Variants of a nanobody against a Vibrio N-acetyltransferase domain-containing protein

The starting design was a 121-residue nanobody (VHH) that sat against a largely helical surface of an N-acetyltransferase domain-containing protein from Vibrio. All structures and outcomes described here were predicted by computation, and none was measured.

Target sequence: MIAIKPTKLKDFSSLMQLDVQEEQKGFFTPFEMAYQKRSKSEAFFTIYSDDLLVGYLVIDKGFSQHAPFAKRYELELKYLMIDQRFQRQGVGSEALRKLFLYAYTINPKSTSLCATVPQSQQYAISFLDACGFINTEETTLGDNEKEWILRHPLS

Starting nanobody sequence: EVQLVESGGGLVQPGRSLTLSCAASGFTVSINPMTWYRQAPGKQRELVAFIFLTATIYADSVKGRFTISRDNAKNSIYLQMNSLRPEDTALYYCAAFIHVYPGAFPKDKYWGQGTQVTVSS

Here is the predicted structure of the unmutated complex.
């Protein structure tokens, strides 16, 4: 059973030990790096599978205030990482399904969840598409390359 | 070879202060997450302080009394413990989550041997 819970200090050791395949490391962000850069608008969640810590995700509740392409009240899925040992088992997609159910409680005015994905990251593009994100075919400039703007409707 | 050596523990009276040191070799402390843990008799080990780059965080039980710090020139971290209480009595460990460079995924976790802190009247 997949659960998402607000991240707590007791999770940090396990979260810092999450790993991914070498070819994925350019796409994923280690937990401690995401954490040290965090802003007040970012909410961190730990992902559990049958009480085993398997990943983390981050929602930016301030996305519409600092991204010029954001829709009003739009939320951002900023990070999603699943440990390599649990990938390709439906963990990420089930975590997102649970997150979609939470979105109304975060802000009932939010009608959209956005993710940006580097154009070179075909696995991530295909994964988010399979989870019901729609590629808007618009782009934004990321840190290293152009990124697709993908959206999932909320409520 | 990666090594972490804690020092500075001892017997002190409640209300007094101690500074723990953790000297690291075989890696650079400034680019790796560093932590202090403690384990009291009969209890599980708990994280009490964390430092990585500019970020620090503390367990609620020590917040405002303990301060983690780093000296890059000595490749060491410290735990300044003020206003010590009997419940702070524990074996204190330094731990590192070693990266190749900042932002890299950690290769491994390493522990020191621990230094004993005893707070009693």
């Amino acid at each position: 059973m997949i659960a998402i819970k607000p991240t707590k200090l007791k999770d940090f050791s396990s979260l810092m030990q999450l790993d991914v395949q070498e070819e994925q490391k350019g796409f994923f962000t280690p937990f401690e790096m995401a954490y040290q850069k965090r802003s007040k608008s970012e909410a961190f969640f730990t992902i559990y599978s049958d009480d085993l810590l398997v990943g983390y995700l981050v929602i930016d509740k301030g996305f519409s205030q600092h991204a010029p392409f954001a829709k009003r009240y739009e939320l951002e899925l900023k990070y999603l990482m699943i440990d390599q040992r649990f990938q390709r088992q439906g963990v990420g997609s089930e975590a997102l399904r649970k997150l979609f159910l939470y979105a109304y409680t975060i802000n009932p005015k939010s009608t959209s969840l956005c993710a940006t994905v580097p154009q070179s990251q075909q696995y991530a593009i295909s994964f988010l598409d399979a989870c019901g994100f729609i590629n808007t075919e618009e782009t934004t400039l990321g840190d290293n390359e152009k990124e697709w703007i993908l959206r999932h409707p909320l409520s | 070879e990666v090594q972490l050596v804690e020092s500075g523990g001892g017997l002190v009276q409640p209300g007094r202060s101690l500074t723990l040191s953790c000297a690291a070799s075989g890696f650079t402390v400034s680019i790796n997450p560093m932590t202090w843990y403690r384990q009291a008799p009969g209890k599980q080990r708990e994280l009490v302080a964390f430092i990585f780059l500019t970020a620090t965080i503390y367990a609620d039980s020590v917040k405002g009394r303990f301060t983690i710090s780093r000296d890059n020139a000595k490749n060491s971290i410290y735990l300044q413990m003020n206003s010590l209480r009997p419940e702070d009595t524990a074996l204190y460990y330094c731990a590192a989550f070693i990266h190749v460079y900042p932002g890299a995924f950690p290769k491994d976790k390493y522990w020191g041997q621990g230094t004993q802190v005893t707070v009693s009247s």

Residues are numbered sequentially along each chain, without an antibody numbering scheme. The nanobody's CDR1 and CDR2 loops lay against target residues F12, M16, E32, M33 and Q36, and its framework touched target L9. CDR3 reached from target S13 and Q17 to a patch around F28 and P30. Each variant was made from, and compared with, the best design so far, called the template.

The first variant changed P to H at position 33 in CDR1, where proline rested on target M16 and E32. The mutation was expected to weaken the complex greatly. No reliable placement emerged for this variant, possibly because the larger, polar histidine did not fit the space that proline occupied.

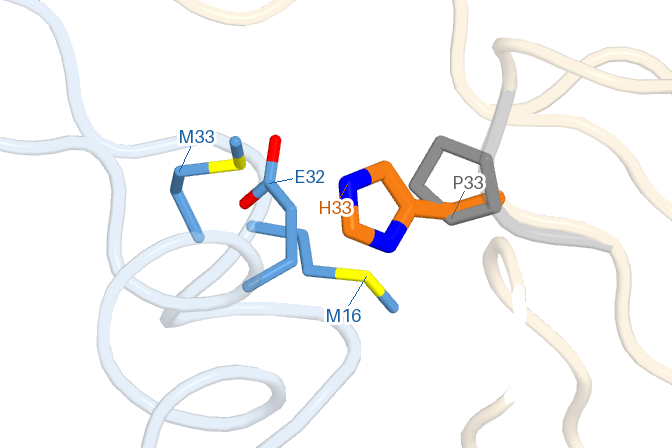
P to H at position 33, overlaid on the template's pose, with the old side chain gray, the new one orange and target M16, E32 and M33 blue. In every panel, a dashed line is a polar contact in that particular model; the description keeps to bonds found in a majority of the models.

The next mutation was F to V at position 50 in CDR2, where the ring lay against target F12 and M16. Introducing it lowered predicted binding sharply. The nanobody's position became uncertain, and valine was probably too short to cover these two hydrophobic side chains.

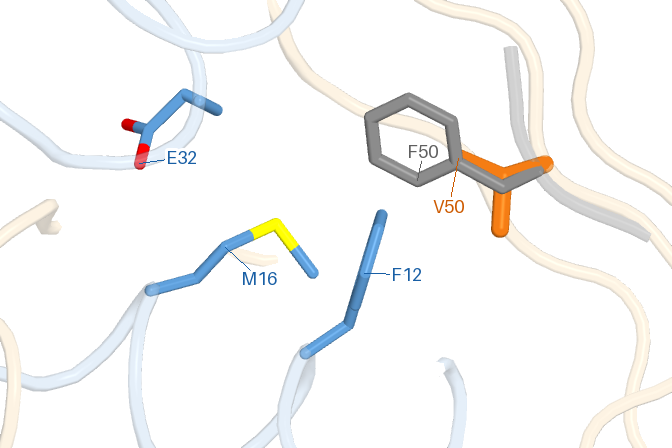
F to V at position 50, overlaid on the template's pose, with target F12, M16 and E32.

Y to V at position 58 in CDR2 was then paired with K to I at position 109 in CDR3. The tyrosine had grazed target L9, and the lysine had hydrogen-bonded to target S13. With both in place, predicted binding was stronger, and this variant became the template. V58 still only grazed L9, while I109 packed against target Q17, which nanobody F97 no longer did. A nonpolar side chain may suit the carbon stem of Q17, but neither mutation could be credited alone.

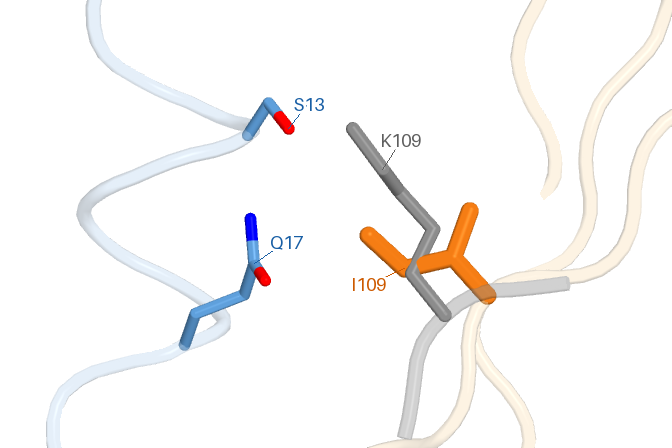
K to I at position 109, with target S13 and Q17.

I to L at position 109 replaced the isoleucine lying against target Q17. According to the structural model, binding was essentially unaffected, and the template was kept. Leucine only brushed Q17, suggesting that close packing there was not required.

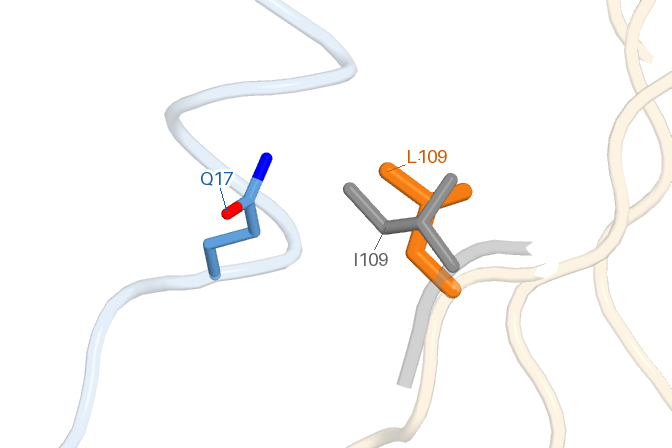
I to L at position 109, with target Q17.

Another variant combined V to Y at position 58, at the edge of target L9, with I to T at position 109, against target Q17. Owing to these mutations, the modelled complex weakened greatly. Both new residues touched those partners only lightly. Nanobody Y37 lost a hydrogen bond to target S13, and nanobody F50 and A55 lost contact with target Y35. The smaller, polar threonine or the restored bulk of tyrosine may have shifted the wider interface.

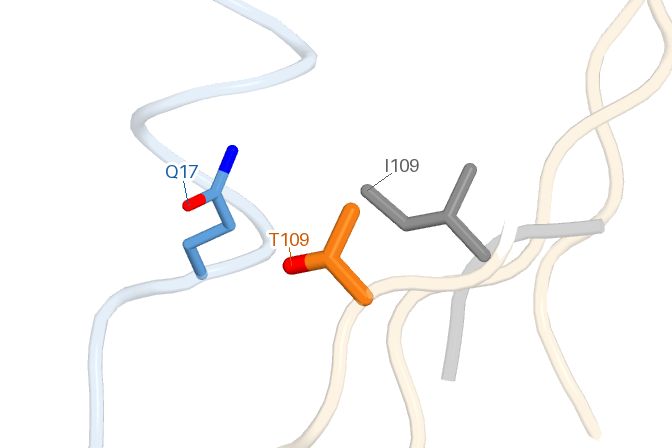
I to T at position 109, with target Q17.

P to K at position 106 altered a CDR3 residue resting on target D19. This mutation was expected to strengthen the complex, and it was carried into the template. Lysine also rested on D19, and the backbone of nanobody G103 gained a hydrogen bond to target K25. Positive charge probably suited the acidic D19, although no salt bridge appeared, and removing proline may have let the loop settle closer.

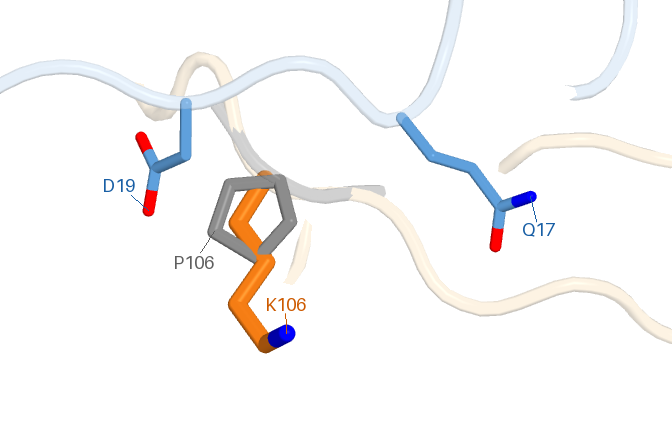
P to K at position 106, with target Q17 and D19.

F to Y at position 52 added a hydroxyl to a CDR2 ring that contacted target E32, M33 and Q36. Introducing it left predicted binding intact, and the template retained phenylalanine. Tyrosine met the same residues, its hydroxyl apparently finding no useful partner.

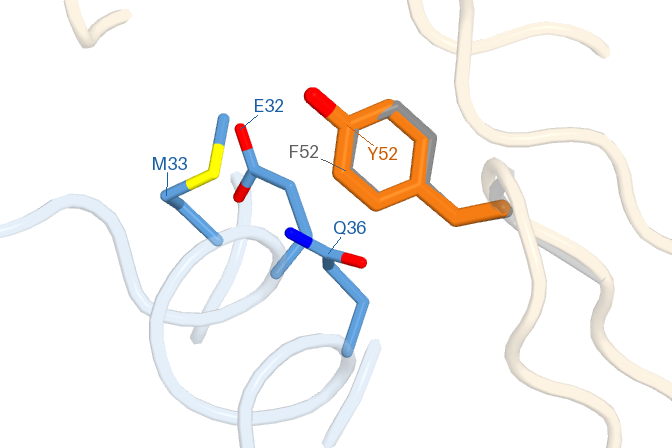
F to Y at position 52, with target E32, M33 and Q36.

I to L at position 109 was tried again in the template containing K106, where isoleucine still lay against target Q17. With leucine in place, computed binding was about the same, so the template stood. Leucine skimmed target S13, while nanobody F97 regained contact with Q17, perhaps compensating.

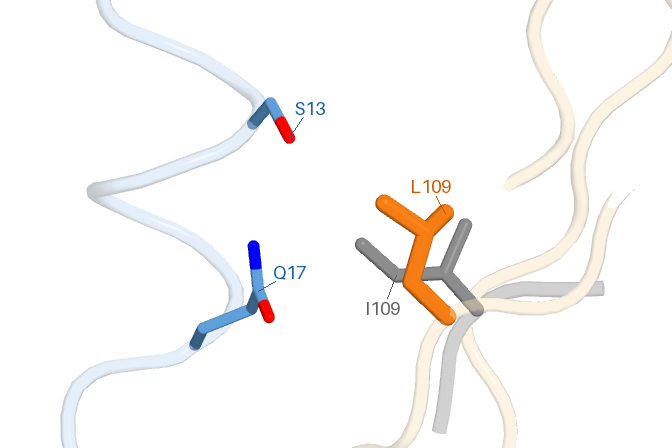
I to L at position 109, with target S13 and Q17.

Two CDR3 mutations came together, F to Y at position 97 and F to S at position 105. F97 had contacted target S13 and M16, and F105 had covered target V20, K25, F28, T29, P30 and M81. According to the structural model, the pair left binding about level, and it was not adopted. Y97 kept its packing and hydrogen-bonded to S13, while S105 hydrogen-bonded to target D19 and the backbone of V20. The backbone of nanobody K106 also bonded to D19, though nanobody K107 stopped packing against target E32. The added polar contacts may have offset the lost aromatic coverage.

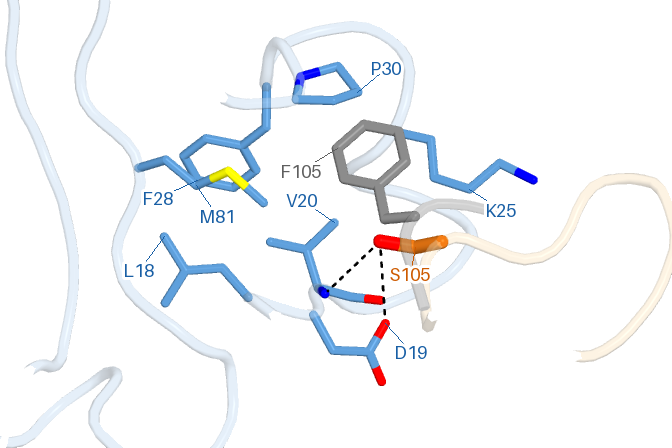
F to S at position 105, with target L18, D19, V20, K25, F28, P30 and M81.

P to L at position 33 was combined with T to I at position 56 in CDR2. Proline had sat on target M16 and E32, and threonine had lightly touched target Y35 and R38. Owing to this pair, the predicted complex became much weaker. L33 retained proline's partners, but I56 had no stable contact, and nanobody F52, A55 and I57 lost their packing against target Q36, Y35 and F12, respectively. Given the histidine result, extra bulk at position 33 may have displaced CDR2, although I56 could have contributed.

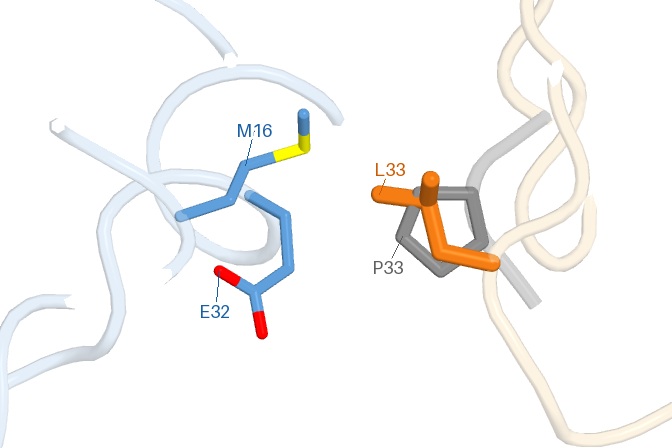
P to L at position 33, with target M16 and E32.

The following variant carried I to N at position 57 in CDR2 and K to R at position 106. Isoleucine had packed against target F12 and Y35, and lysine against target D19. With both mutations, the complex was expected to be about as strong as before, and the template was unchanged. N57 contacted target L9 and hydrogen-bonded to Y35, plausibly an even trade, while R106 preserved the positive charge beside D19.

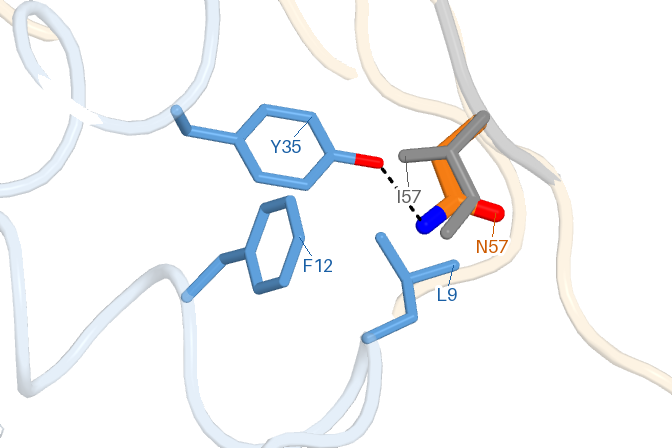
I to N at position 57, with target L9, F12 and Y35.

G to R at position 103 accompanied I to W at position 109, both in CDR3. The glycine backbone had bonded to target K25, and isoleucine had contacted target Q17. Introducing the pair lowered predicted binding markedly. R103 made no lasting contact, whereas W109 hydrogen-bonded to target S13 and packed against S13, M16 and Q17. Nanobody F97 gained contact with Q17, but it and Y37 lost their contacts with S13, and nanobody F105 lost target V20. Tryptophan may have crowded its neighbours, or arginine may have been unfavourable near the like-charged K25.

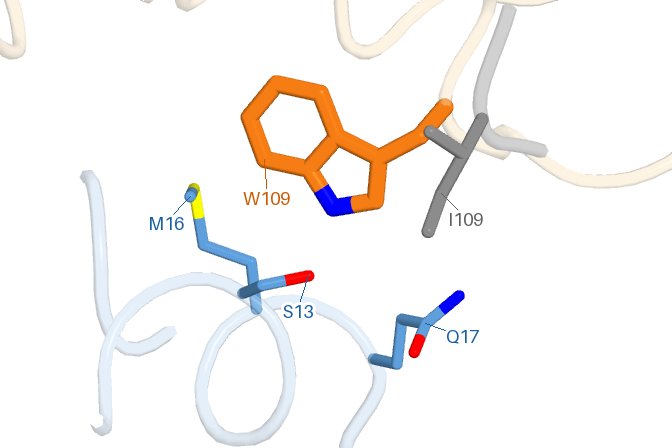
I to W at position 109, with target S13, M16 and Q17.

F to E at position 50 was paired with F to H at position 105. The first ring had contacted target F12, M16 and Y35, and the second the patch around target F28 and P30. With these mutations in place, modelled binding was far weaker than for the template. No dependable arrangement was obtained, so contacts could not explain the result. A charge on the hydrophobic surface beneath position 50 was a plausible cause, though its effect was not isolated.

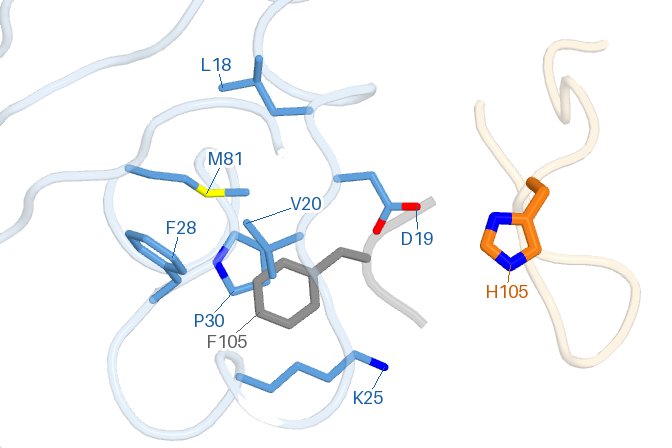
F to H at position 105, overlaid on the template's pose, with target L18, D19, V20, K25, F28, P30 and M81.

A to V at position 59 in CDR2 came with G to Q at position 103. Alanine had brushed target L9, and the glycine backbone had bonded to target K25. According to the structural model, binding was largely unaffected, and neither mutation was retained. V59 remained marginal to L9, and Q103 merely grazed target D19. A new hydrogen bond from the backbone of nanobody K106 to D19 may have made up for the one lost to K25.

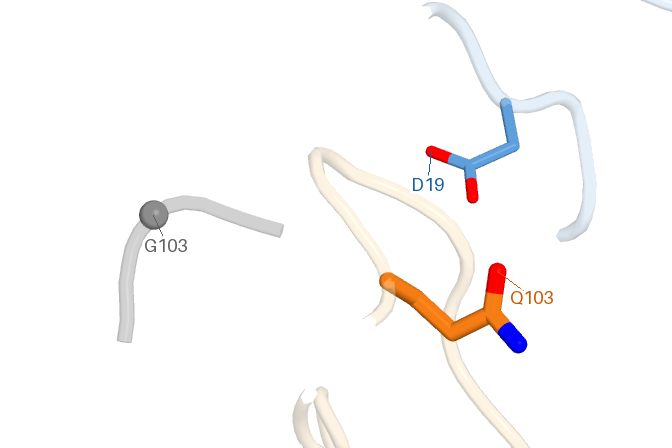
G to Q at position 103, with the template overlaid on the variant's pose and target D19 shown.

F to K at position 50 replaced the ring lying on target F12, M16 and Y35. Owing to this mutation, the computed complex weakened greatly. The nanobody adopted a different pose, with K50 hydrogen-bonding to the backbone of M16 and forming a salt bridge with target E32. These polar contacts apparently could not replace the aromatic packing.

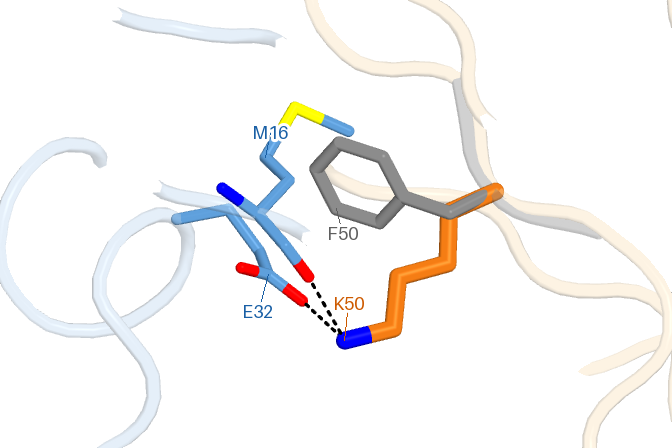
F to K at position 50, with the template overlaid on the variant's pose and target M16 and E32 shown.

The best design overall carried Y to V at position 58, P to K at position 106 and K to I at position 109. It was predicted to bind far better than the starting design, and its interface was modelled with confidence.

Final nanobody sequence: EVQLVESGGGLVQPGRSLTLSCAASGFTVSINPMTWYRQAPGKQRELVAFIFLTATIVADSVKGRFTISRDNAKNSIYLQMNSLRPEDTALYYCAAFIHVYPGAFKKDIYWGQGTQVTVSS

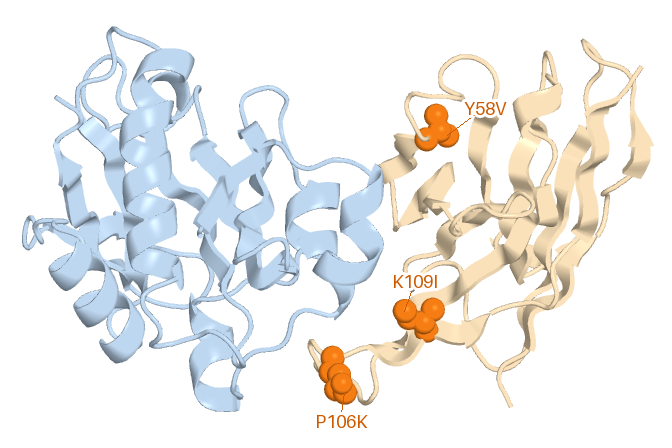
The final complex, with the target pale blue, the nanobody pale orange and the side chains that differ from the start as orange spheres.

Against this target, the predictions favoured a binder with phenylalanine at position 50, covering target F12, M16 and Y35, and a compact proline at position 33, against target M16 and E32. Either phenylalanine or tyrosine served at position 52, beside target M33 and Q36. Polar contacts surrounded this core in the final model, linking nanobody Y37 to target S13, Y101 to target E22 and K107 to target E32, although these three nanobody positions were never varied.

In CDR3, the predictions favoured a positive residue at position 106, near target D19, and isoleucine or leucine at position 109, in designs that also had V58 in CDR2. Positions 57 and 105 accepted small polar residues in paired variants where new hydrogen bonds formed. The changes to avoid were a small or charged residue at position 50, added bulk at position 33 and, less certainly because each came with a second mutation, threonine or tryptophan at position 109.